Biochemist: A methionine sits in this site, just a helical turn from the start of a row of acidic side chains. What are the molecules around it?

Structural biologist: It belongs to the target, a UPF0175 family protein from Chloroflexota. The binder is a nanobody, numbered sequentially along its chain. Every structure and outcome here is computed, not measured.

Biochemist: The target sequence is: MLNRTPEELSRDLRLYAALMLFWLGKLSSGAAAEMAGVPRVMFLDLCDEYGIPVSQITPAELRAEVTG

The starting binder is: DVQLVESGGGLVQPGGSLRLSCAASESISSSHSYAWYRQGPGEQRELVAVISSRGNTFYADSVKGRFTISRDNAKNMVYLLMSNLRPEDTAVYYCNRYIPGPWGQGTQVTVSS

This is the structural model for those sequences.
Amino acid sequence: MLNRTPEELSRDLRLYAALMLFWLGKLSSGAAAEMAGVPRVMFLDLCDEYGIPVSQITPAELRAEVTG
Amino acid sequence: DVQLVESGGGLVQPGGSLRLSCAASESISSSHSYAWYRQGPGEQRELVAVISSRGNTFYADSVKGRFTISRDNAKNMVYLLMSNLRPEDTAVYYCNRYIPGPWGQGTQVTVSS
Repeated sequence: MLNRTPEELSRDLRLYAALMLFWLGKLSSGAAAEMAGVPRVMFLDLCDEYGIPVSQITPAELRAEVTG
Repeated sequence: DVQLVESGGGLVQPGGSLRLSCAASESISSSHSYAWYRQGPGEQRELVAVISSRGNTFYADSVKGRFTISRDNAKNMVYLLMSNLRPEDTAVYYCNRYIPGPWGQGTQVTVSS
């Protein structure tokens, strides 16, 4: 962790912030994905990886990919 | 405590293709995301491609449409297929988790005529 460049650390911290704010209900999944700099479907997969509940998102919302 | 070892690098001509491999010493967790990074001469290490636990992918703009990340959990492998290679793709390529843990040795890719 400490052996990262400032740019690498900033990217990592932005993802953690996005995950936390989504978990706390402060951001939608779309807004959190934008903060993290990843597509929404990727963000939701990361939520699952970190144990953050994704059941609050509908199937239609999940199918709406944010990148092509 | 997965150890990831990169291989498949080499010297290639511009426009060529190369497939990098990332071998895990233990089973790749199906619940984890993996990524390829690269560091060119005198440059910062940059994210190249990500593959999620469910197979969704994300690419840096500089490689989108040319590179393909994939995973084979049964073989404990993550791959990077690089096509239409350019001199600016010259770098040491690293495989890691997303977000990364400790870095391995990497594998050198050199694109030169």

What is the expected effect of swapping the binder's Val50 to Trp?

Structural biologist: It is expected to diminish binding. Val50, in CDR2, rests against that methionine, the target's Met42. With Trp, no reliable complex emerges, perhaps because the large ring has no room there.

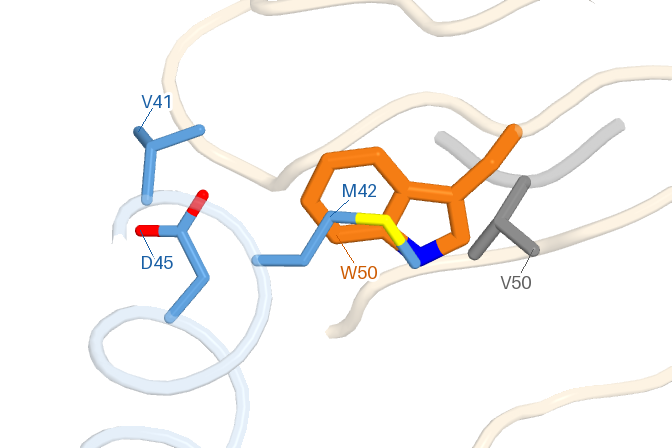
Val50 to Trp near target Val41, Met42 and Asp45, with the old side chain gray, the new one orange and the target's residues blue. Throughout, dashed lines are the polar contacts of just the one model drawn; a bond that most other predictions lack is treated as absent in the text.

Biochemist: Would Ile99 to Leu, together with Gly101 to Ile, make the binder better?

Structural biologist: Probably not; the prediction looks worse. In CDR3, Ile99 lies against the target's Asp12, Leu15 and Tyr16, while Gly101 only grazes its Arg4. The variant's placement is uncertain, and neither swap can be blamed individually.

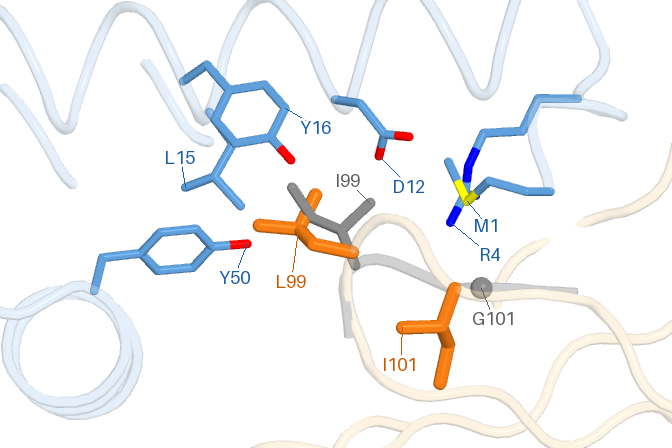
Ile99 to Leu and Gly101 to Ile near target Arg4, Asp12, Leu15 and Tyr16.

Biochemist: Does Ser53 to Asn weaken the interaction?

Structural biologist: No, the predicted interaction is essentially unaffected. Ser53 in CDR2 just brushes the target's Asp45. Asn gains a hydrogen bond to the target's Asp48, but the binder's Arg54 loses its salt bridge to Asp45, so the changes may cancel. The starting binder remains the best design so far.

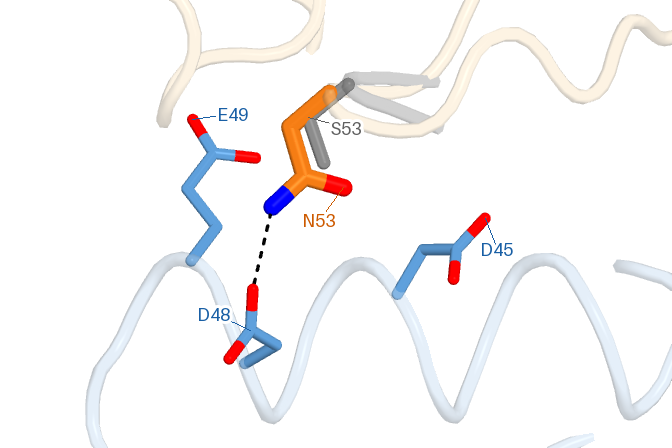
Ser53 to Asn near target Asp45, Asp48 and Glu49.

Biochemist: Is the binder improved by Ser33 to Gly?

Structural biologist: It appears not; predicted binding worsens. Ser33 in CDR1 hydrogen-bonds to the target's Glu49 through both backbone and side chain. Gly gives no dependable model of the complex. It lacks the hydroxyl and may also loosen the loop.

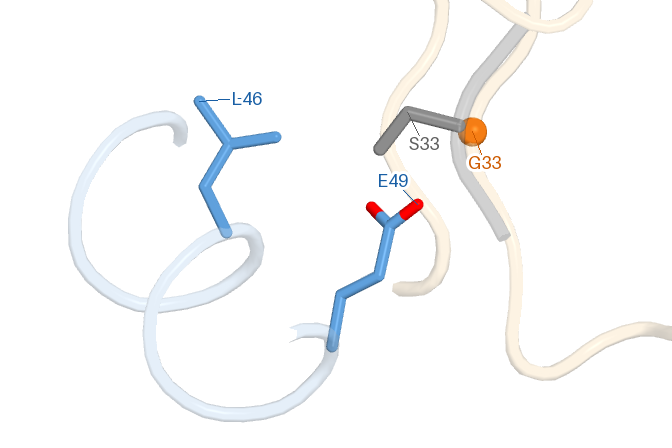
Ser33 to Gly, laid onto the earlier design's pose, near target Leu46 and Glu49.

Biochemist: If we swap Pro100 to Gln, does the binder hold on any differently?

Structural biologist: Not really; the prediction is about as before. Pro100 in CDR3 makes a backbone hydrogen bond to the target's Arg4, whereas Gln bonds to the target's Tyr16. It looks like an even trade, and Pro stays.

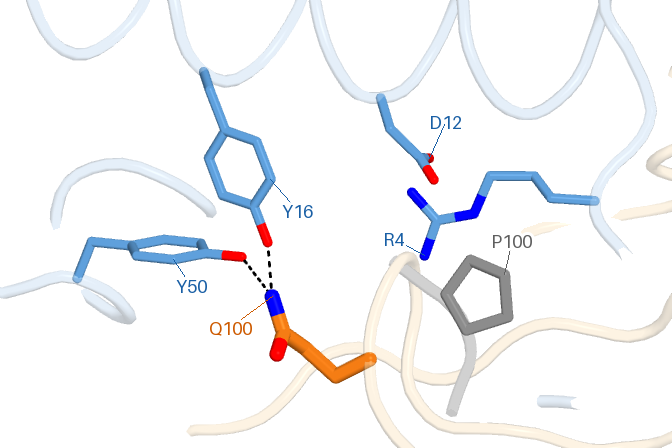
Pro100 to Gln near target Arg4, Asp12, Tyr16 and Tyr50.

Biochemist: What is the expected effect of Ser33 to Arg?

Structural biologist: Binding is expected to diminish. Arg could in principle pair with the target's Glu49, but the serine's hydrogen bonds give way to an unresolved binding mode. Taken with Gly, that suggests this spot needs a small side chain that can hydrogen-bond.

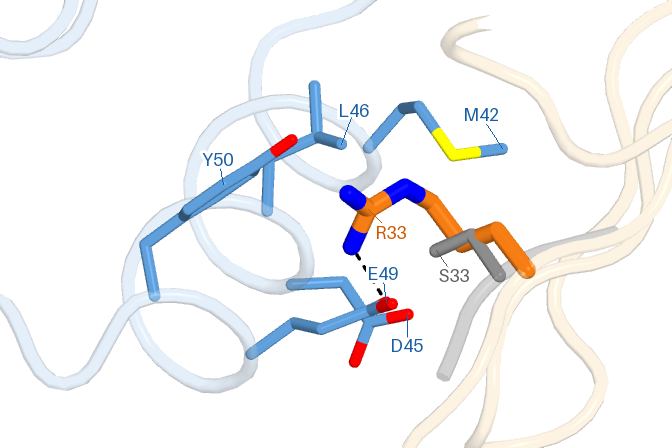
Ser33 to Arg near target Asp45, Leu46, Glu49 and Tyr50.

Biochemist: Would Arg54 to Asn make the binder better?

Structural biologist: Probably not; it looks unchanged in the prediction. Arg54 in CDR2 forms salt bridges with the target's Asp45 and Asp48. Asn gives those up but still leans on Asp45 and hydrogen-bonds to it, which may be enough in this design. Arg stays.

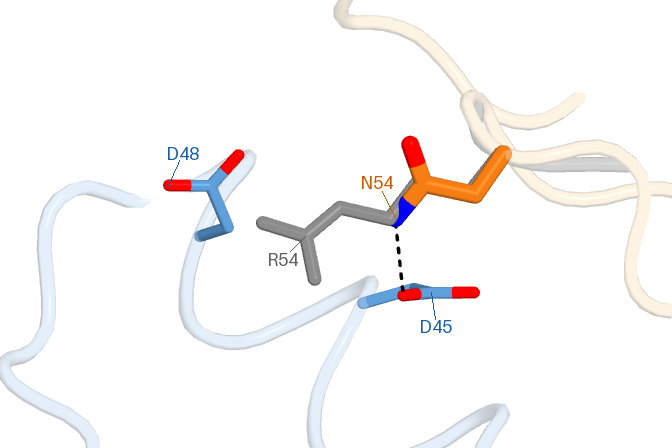
Arg54 to Asn near target Asp45 and Asp48.

Biochemist: Does Ser53 to Lys weaken the interaction?

Structural biologist: No, the predicted interaction tightens. Where Ser hardly reaches the target's Asp45, Lys forms a salt bridge with its Asp48 and lies along its Glu49. The binder's framework Trp103 also gains a hydrogen bond to the backbone of the target's Asn3. Length and positive charge plausibly give Lys what Asn lacks against this acidic patch. This becomes the best design so far.

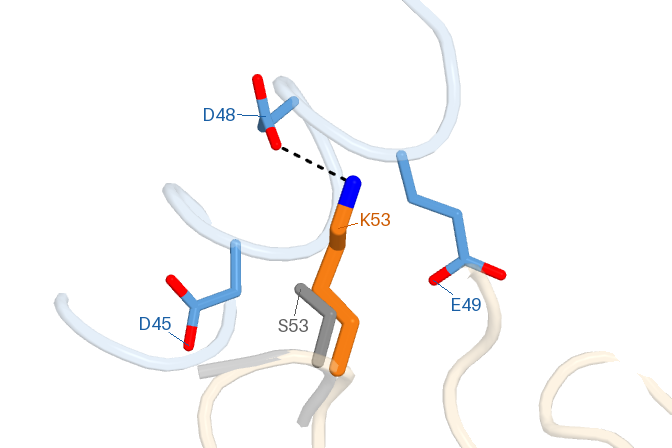
Ser53 to Lys near target Asp45, Asp48 and Glu49.

Biochemist: Is that design improved by Asn56 to Thr?

Structural biologist: It appears not; predicted binding worsens greatly. Asn56 in CDR2 touches the target's Val41 and hydrogen-bonds to its Asp45. Thr keeps both interactions and adds contact with the target's Met42, so the contacts don't explain the drop.

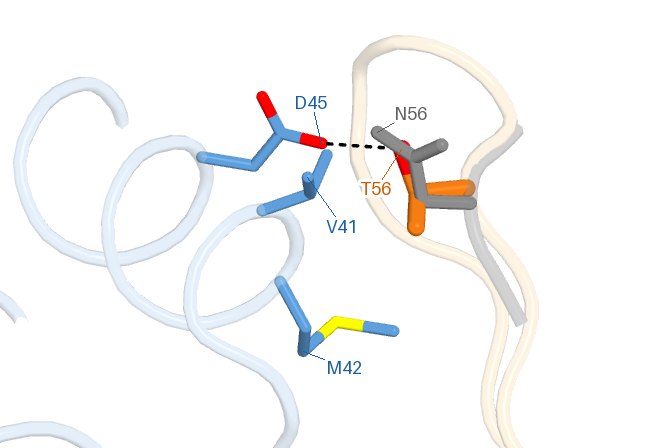
Asn56 to Thr near target Val41, Met42 and Asp45.

Biochemist: If we swap Asn56 to Ile instead, does the binder hold on any differently?

Structural biologist: Yes, it is predicted to lose much of its hold, and it finds no convincing position on the target. Ile cannot supply the side-chain hydrogen bond to the target's Asp45, but Thr keeps that bond and also suffers. Both branch close to the backbone, which may suit this loop poorly.

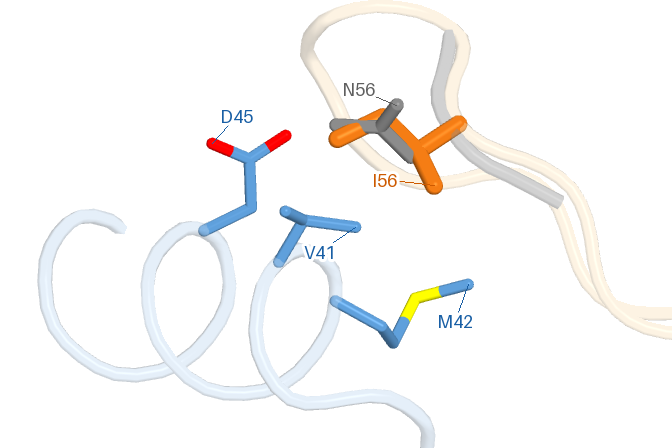
Asn56 to Ile near target Val41, Met42 and Asp45.

Biochemist: What is the expected effect of Lys53 to Arg with Thr57 to Glu?

Structural biologist: They are expected to diminish binding sharply. Lys53 engages the target's Asp48 and Glu49, while Thr57 in CDR2 skims its Met42. The variant yields no trustworthy complex. Arg preserves the positive charge, and Glu adds a negative one facing an acidic target, but this round cannot separate their effects.

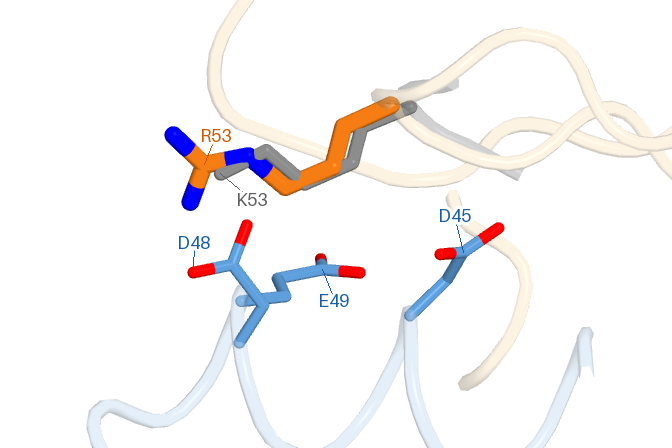
Lys53 to Arg near target Asp45, Asp48 and Glu49.

Biochemist: Would Ser31 to Thr with Phe58 to Tyr make the binder better?

Structural biologist: Probably not; the prediction looks far worse. Ser31 in CDR1 has only slight contact with the target's Glu49, while Phe58 in CDR2 covers its Val38, Pro39 and Met42. The variant's docking is uncertain. An added hydroxyl might sit badly on that nonpolar patch, though Thr31 could also be responsible.

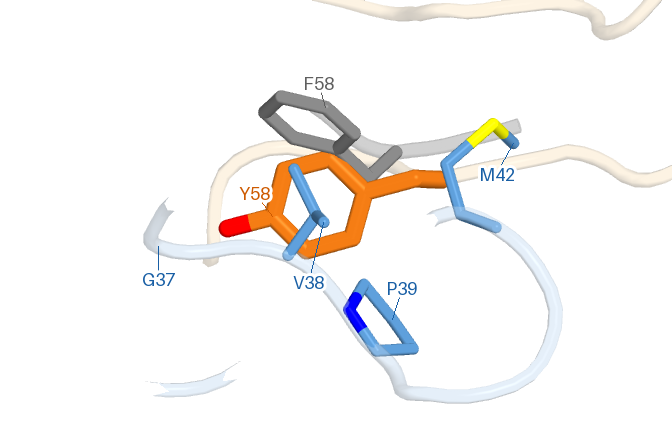
Phe58 to Tyr near target Val38, Pro39 and Met42.

Biochemist: Does Tyr98 to Phe weaken the interaction?

Structural biologist: Yes, it weakens the predicted interaction. Tyr98 in CDR3 sits against the target's Arg11 and Leu46. Phe keeps Leu46 but trades Arg11 for the target's Leu15 and Val38. The binder's Ile99 loses the target's Asp12 and picks up its Tyr50, and the binder's Trp103 lets go of the target's Asn3. A new hydrogen bond from binder Gln44 to target Glu7 apparently doesn't compensate. The hydroxyl may help set how the binder sits.

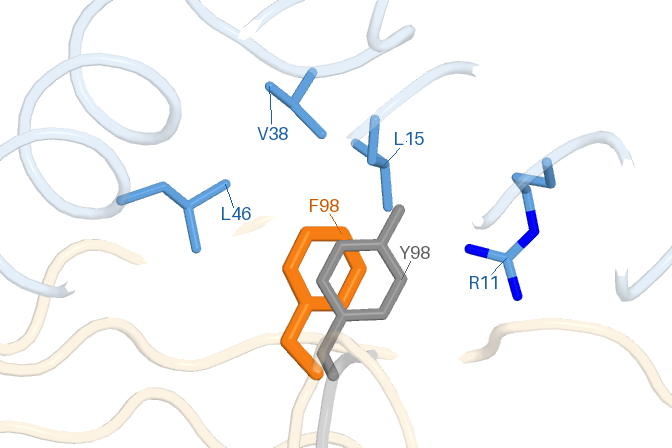
Tyr98 to Phe near target Arg11, Leu15, Val38 and Leu46.

Biochemist: Is the binder improved by Tyr98 to Leu?

Structural biologist: It appears not; predicted binding falls steeply. Nothing can be placed with confidence where Tyr meets the target's Arg11 and Leu46. Since Leu costs more than Phe, the ring probably matters as well as the hydroxyl. The Lys53 variant is still the best design so far.

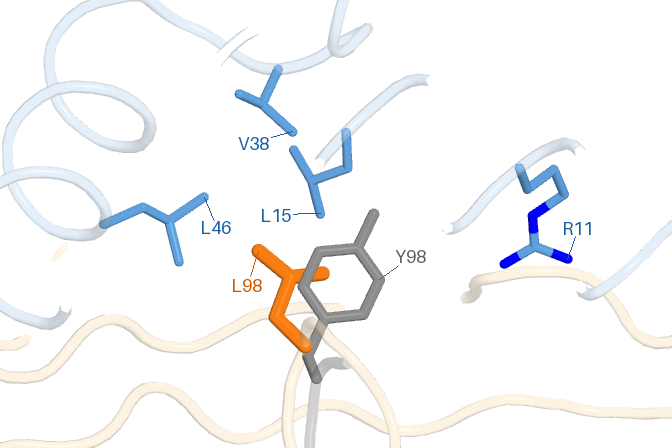
Tyr98 to Leu near target Arg11, Leu15, Val38 and Leu46.

Biochemist: If we swap Ser31 to Gly and Ile99 to Val, does the binder hold on any differently?

Structural biologist: Yes, it is predicted to hold on better. Gly31, like Ser, only brushes the target's Glu49. Val99 keeps contact with the target's Asp12 and Tyr16 but gives up its Leu15. Those contacts don't account for the gain, and neither swap can take the credit alone. Both join Lys53 in the best design so far.

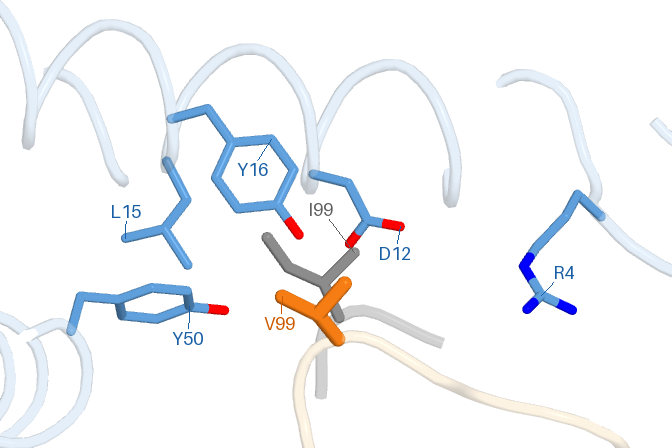
Ile99 to Val near target Asp12, Leu15 and Tyr16.

Biochemist: What is the expected effect of Gly101 to Leu?

Structural biologist: It is expected to diminish binding greatly. Gly101 grazes the target's Arg4, and Leu makes no lasting contact at all. Meanwhile, binder Phe58 loses target Met42, and binder Val99 loses target Asp12. Glycine may allow a CDR3 shape that larger residues disturb, which would also fit the earlier pair containing Ile101.

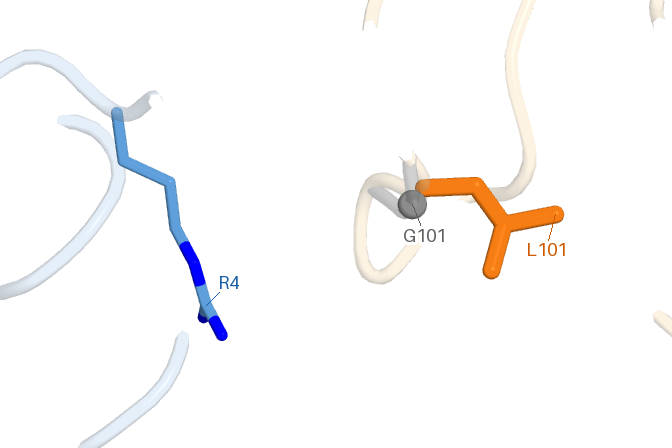
Gly101 to Leu near target Arg4.

Biochemist: Would Lys53 to Asn with Arg54 to Ser make the binder better?

Structural biologist: Probably not; it looks far worse in the prediction. The pair's salt bridges to the target's Asp45 and Asp48 vanish, leaving hydrogen bonds from Asn53 to Asp48 and from Ser54 to Asp45. Binder Phe58 also loses target Met42, and binder Trp103 no longer rests on target Asn3. Losing the helpful lysine probably contributes. The serine's share is unknown, especially as Asn is tolerated at position 54 in the starting design.

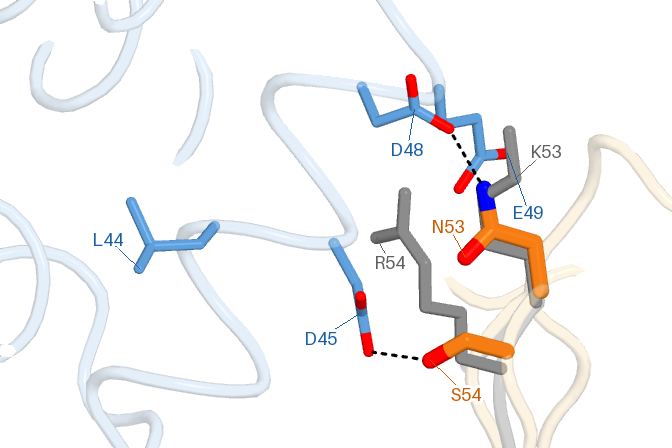
Lys53 to Asn and Arg54 to Ser near target Asp45, Asp48 and Glu49.

Biochemist: Does Phe58 to Leu weaken the interaction?

Structural biologist: No, the predicted interaction tightens. Phe58 touches the target's Pro39 and Met42. Leu keeps only Met42, but the binder's Asn56 now meets that methionine too. The smaller nonpolar side chain may let CDR2 settle around it more comfortably. Leu58 is carried forward.

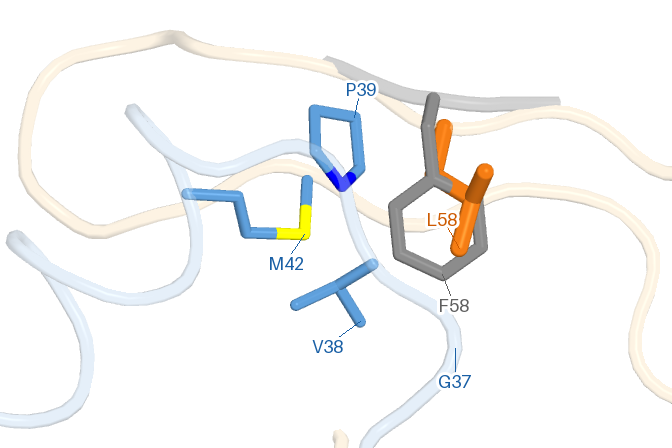
Phe58 to Leu near target Val38, Pro39 and Met42.

Biochemist: Which design is best overall?

Structural biologist: That one, combining Ser31 to Gly, Ser53 to Lys, Phe58 to Leu and Ile99 to Val. It is predicted to bind far better than the starting binder, with a confidently modelled interface. Its sequence is: DVQLVESGGGLVQPGGSLRLSCAASESISSGHSYAWYRQGPGEQRELVAVISKRGNTLYADSVKGRFTISRDNAKNMVYLLMSNLRPEDTAVYYCNRYVPGPWGQGTQVTVSS

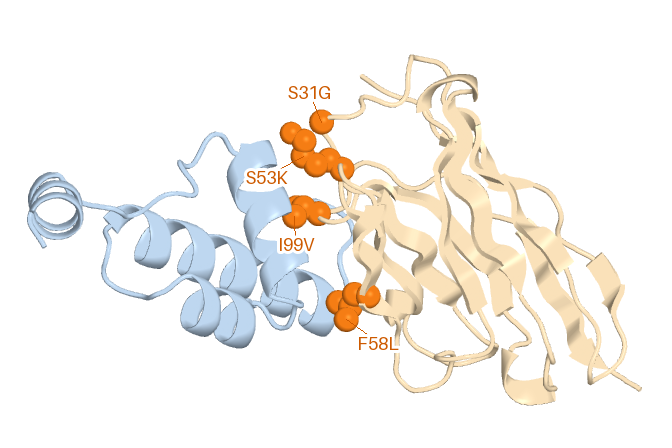
The whole final complex, with the target pale blue, the binder pale orange and the side chains that differ from the start as orange spheres.

Biochemist: So what does this target want from a binder?

Structural biologist: At the target's acidic row of Asp45, Asp48 and Glu49, the predictions favor hydrogen-bond donors and well-placed positive charge. The binder supplies His32 and a small Ser33 at Glu49, Ser52 and Asn56 at Asp45, and Lys53 at Asp48. Its Arg54 bridges both aspartates, though that charge seems less essential. Around the target's Met42, they favor modest nonpolar side chains, the binder's Val50 and Leu58.

In CDR3, they favor the ring and hydroxyl of Tyr98 against the target's Arg11, Leu15 and Leu46, a compact Val99 against its Asp12 and Tyr16, and Gly at 101. The binder's framework contributes too, with Arg45 and Trp103 meeting the target's Asn3 and Glu8.

The predictions argue against bulk at binder positions 33, 50 and 101, Gly at 33, Thr or Ile at 56, trimming Tyr98, and removing the charges at 53 and 54 together.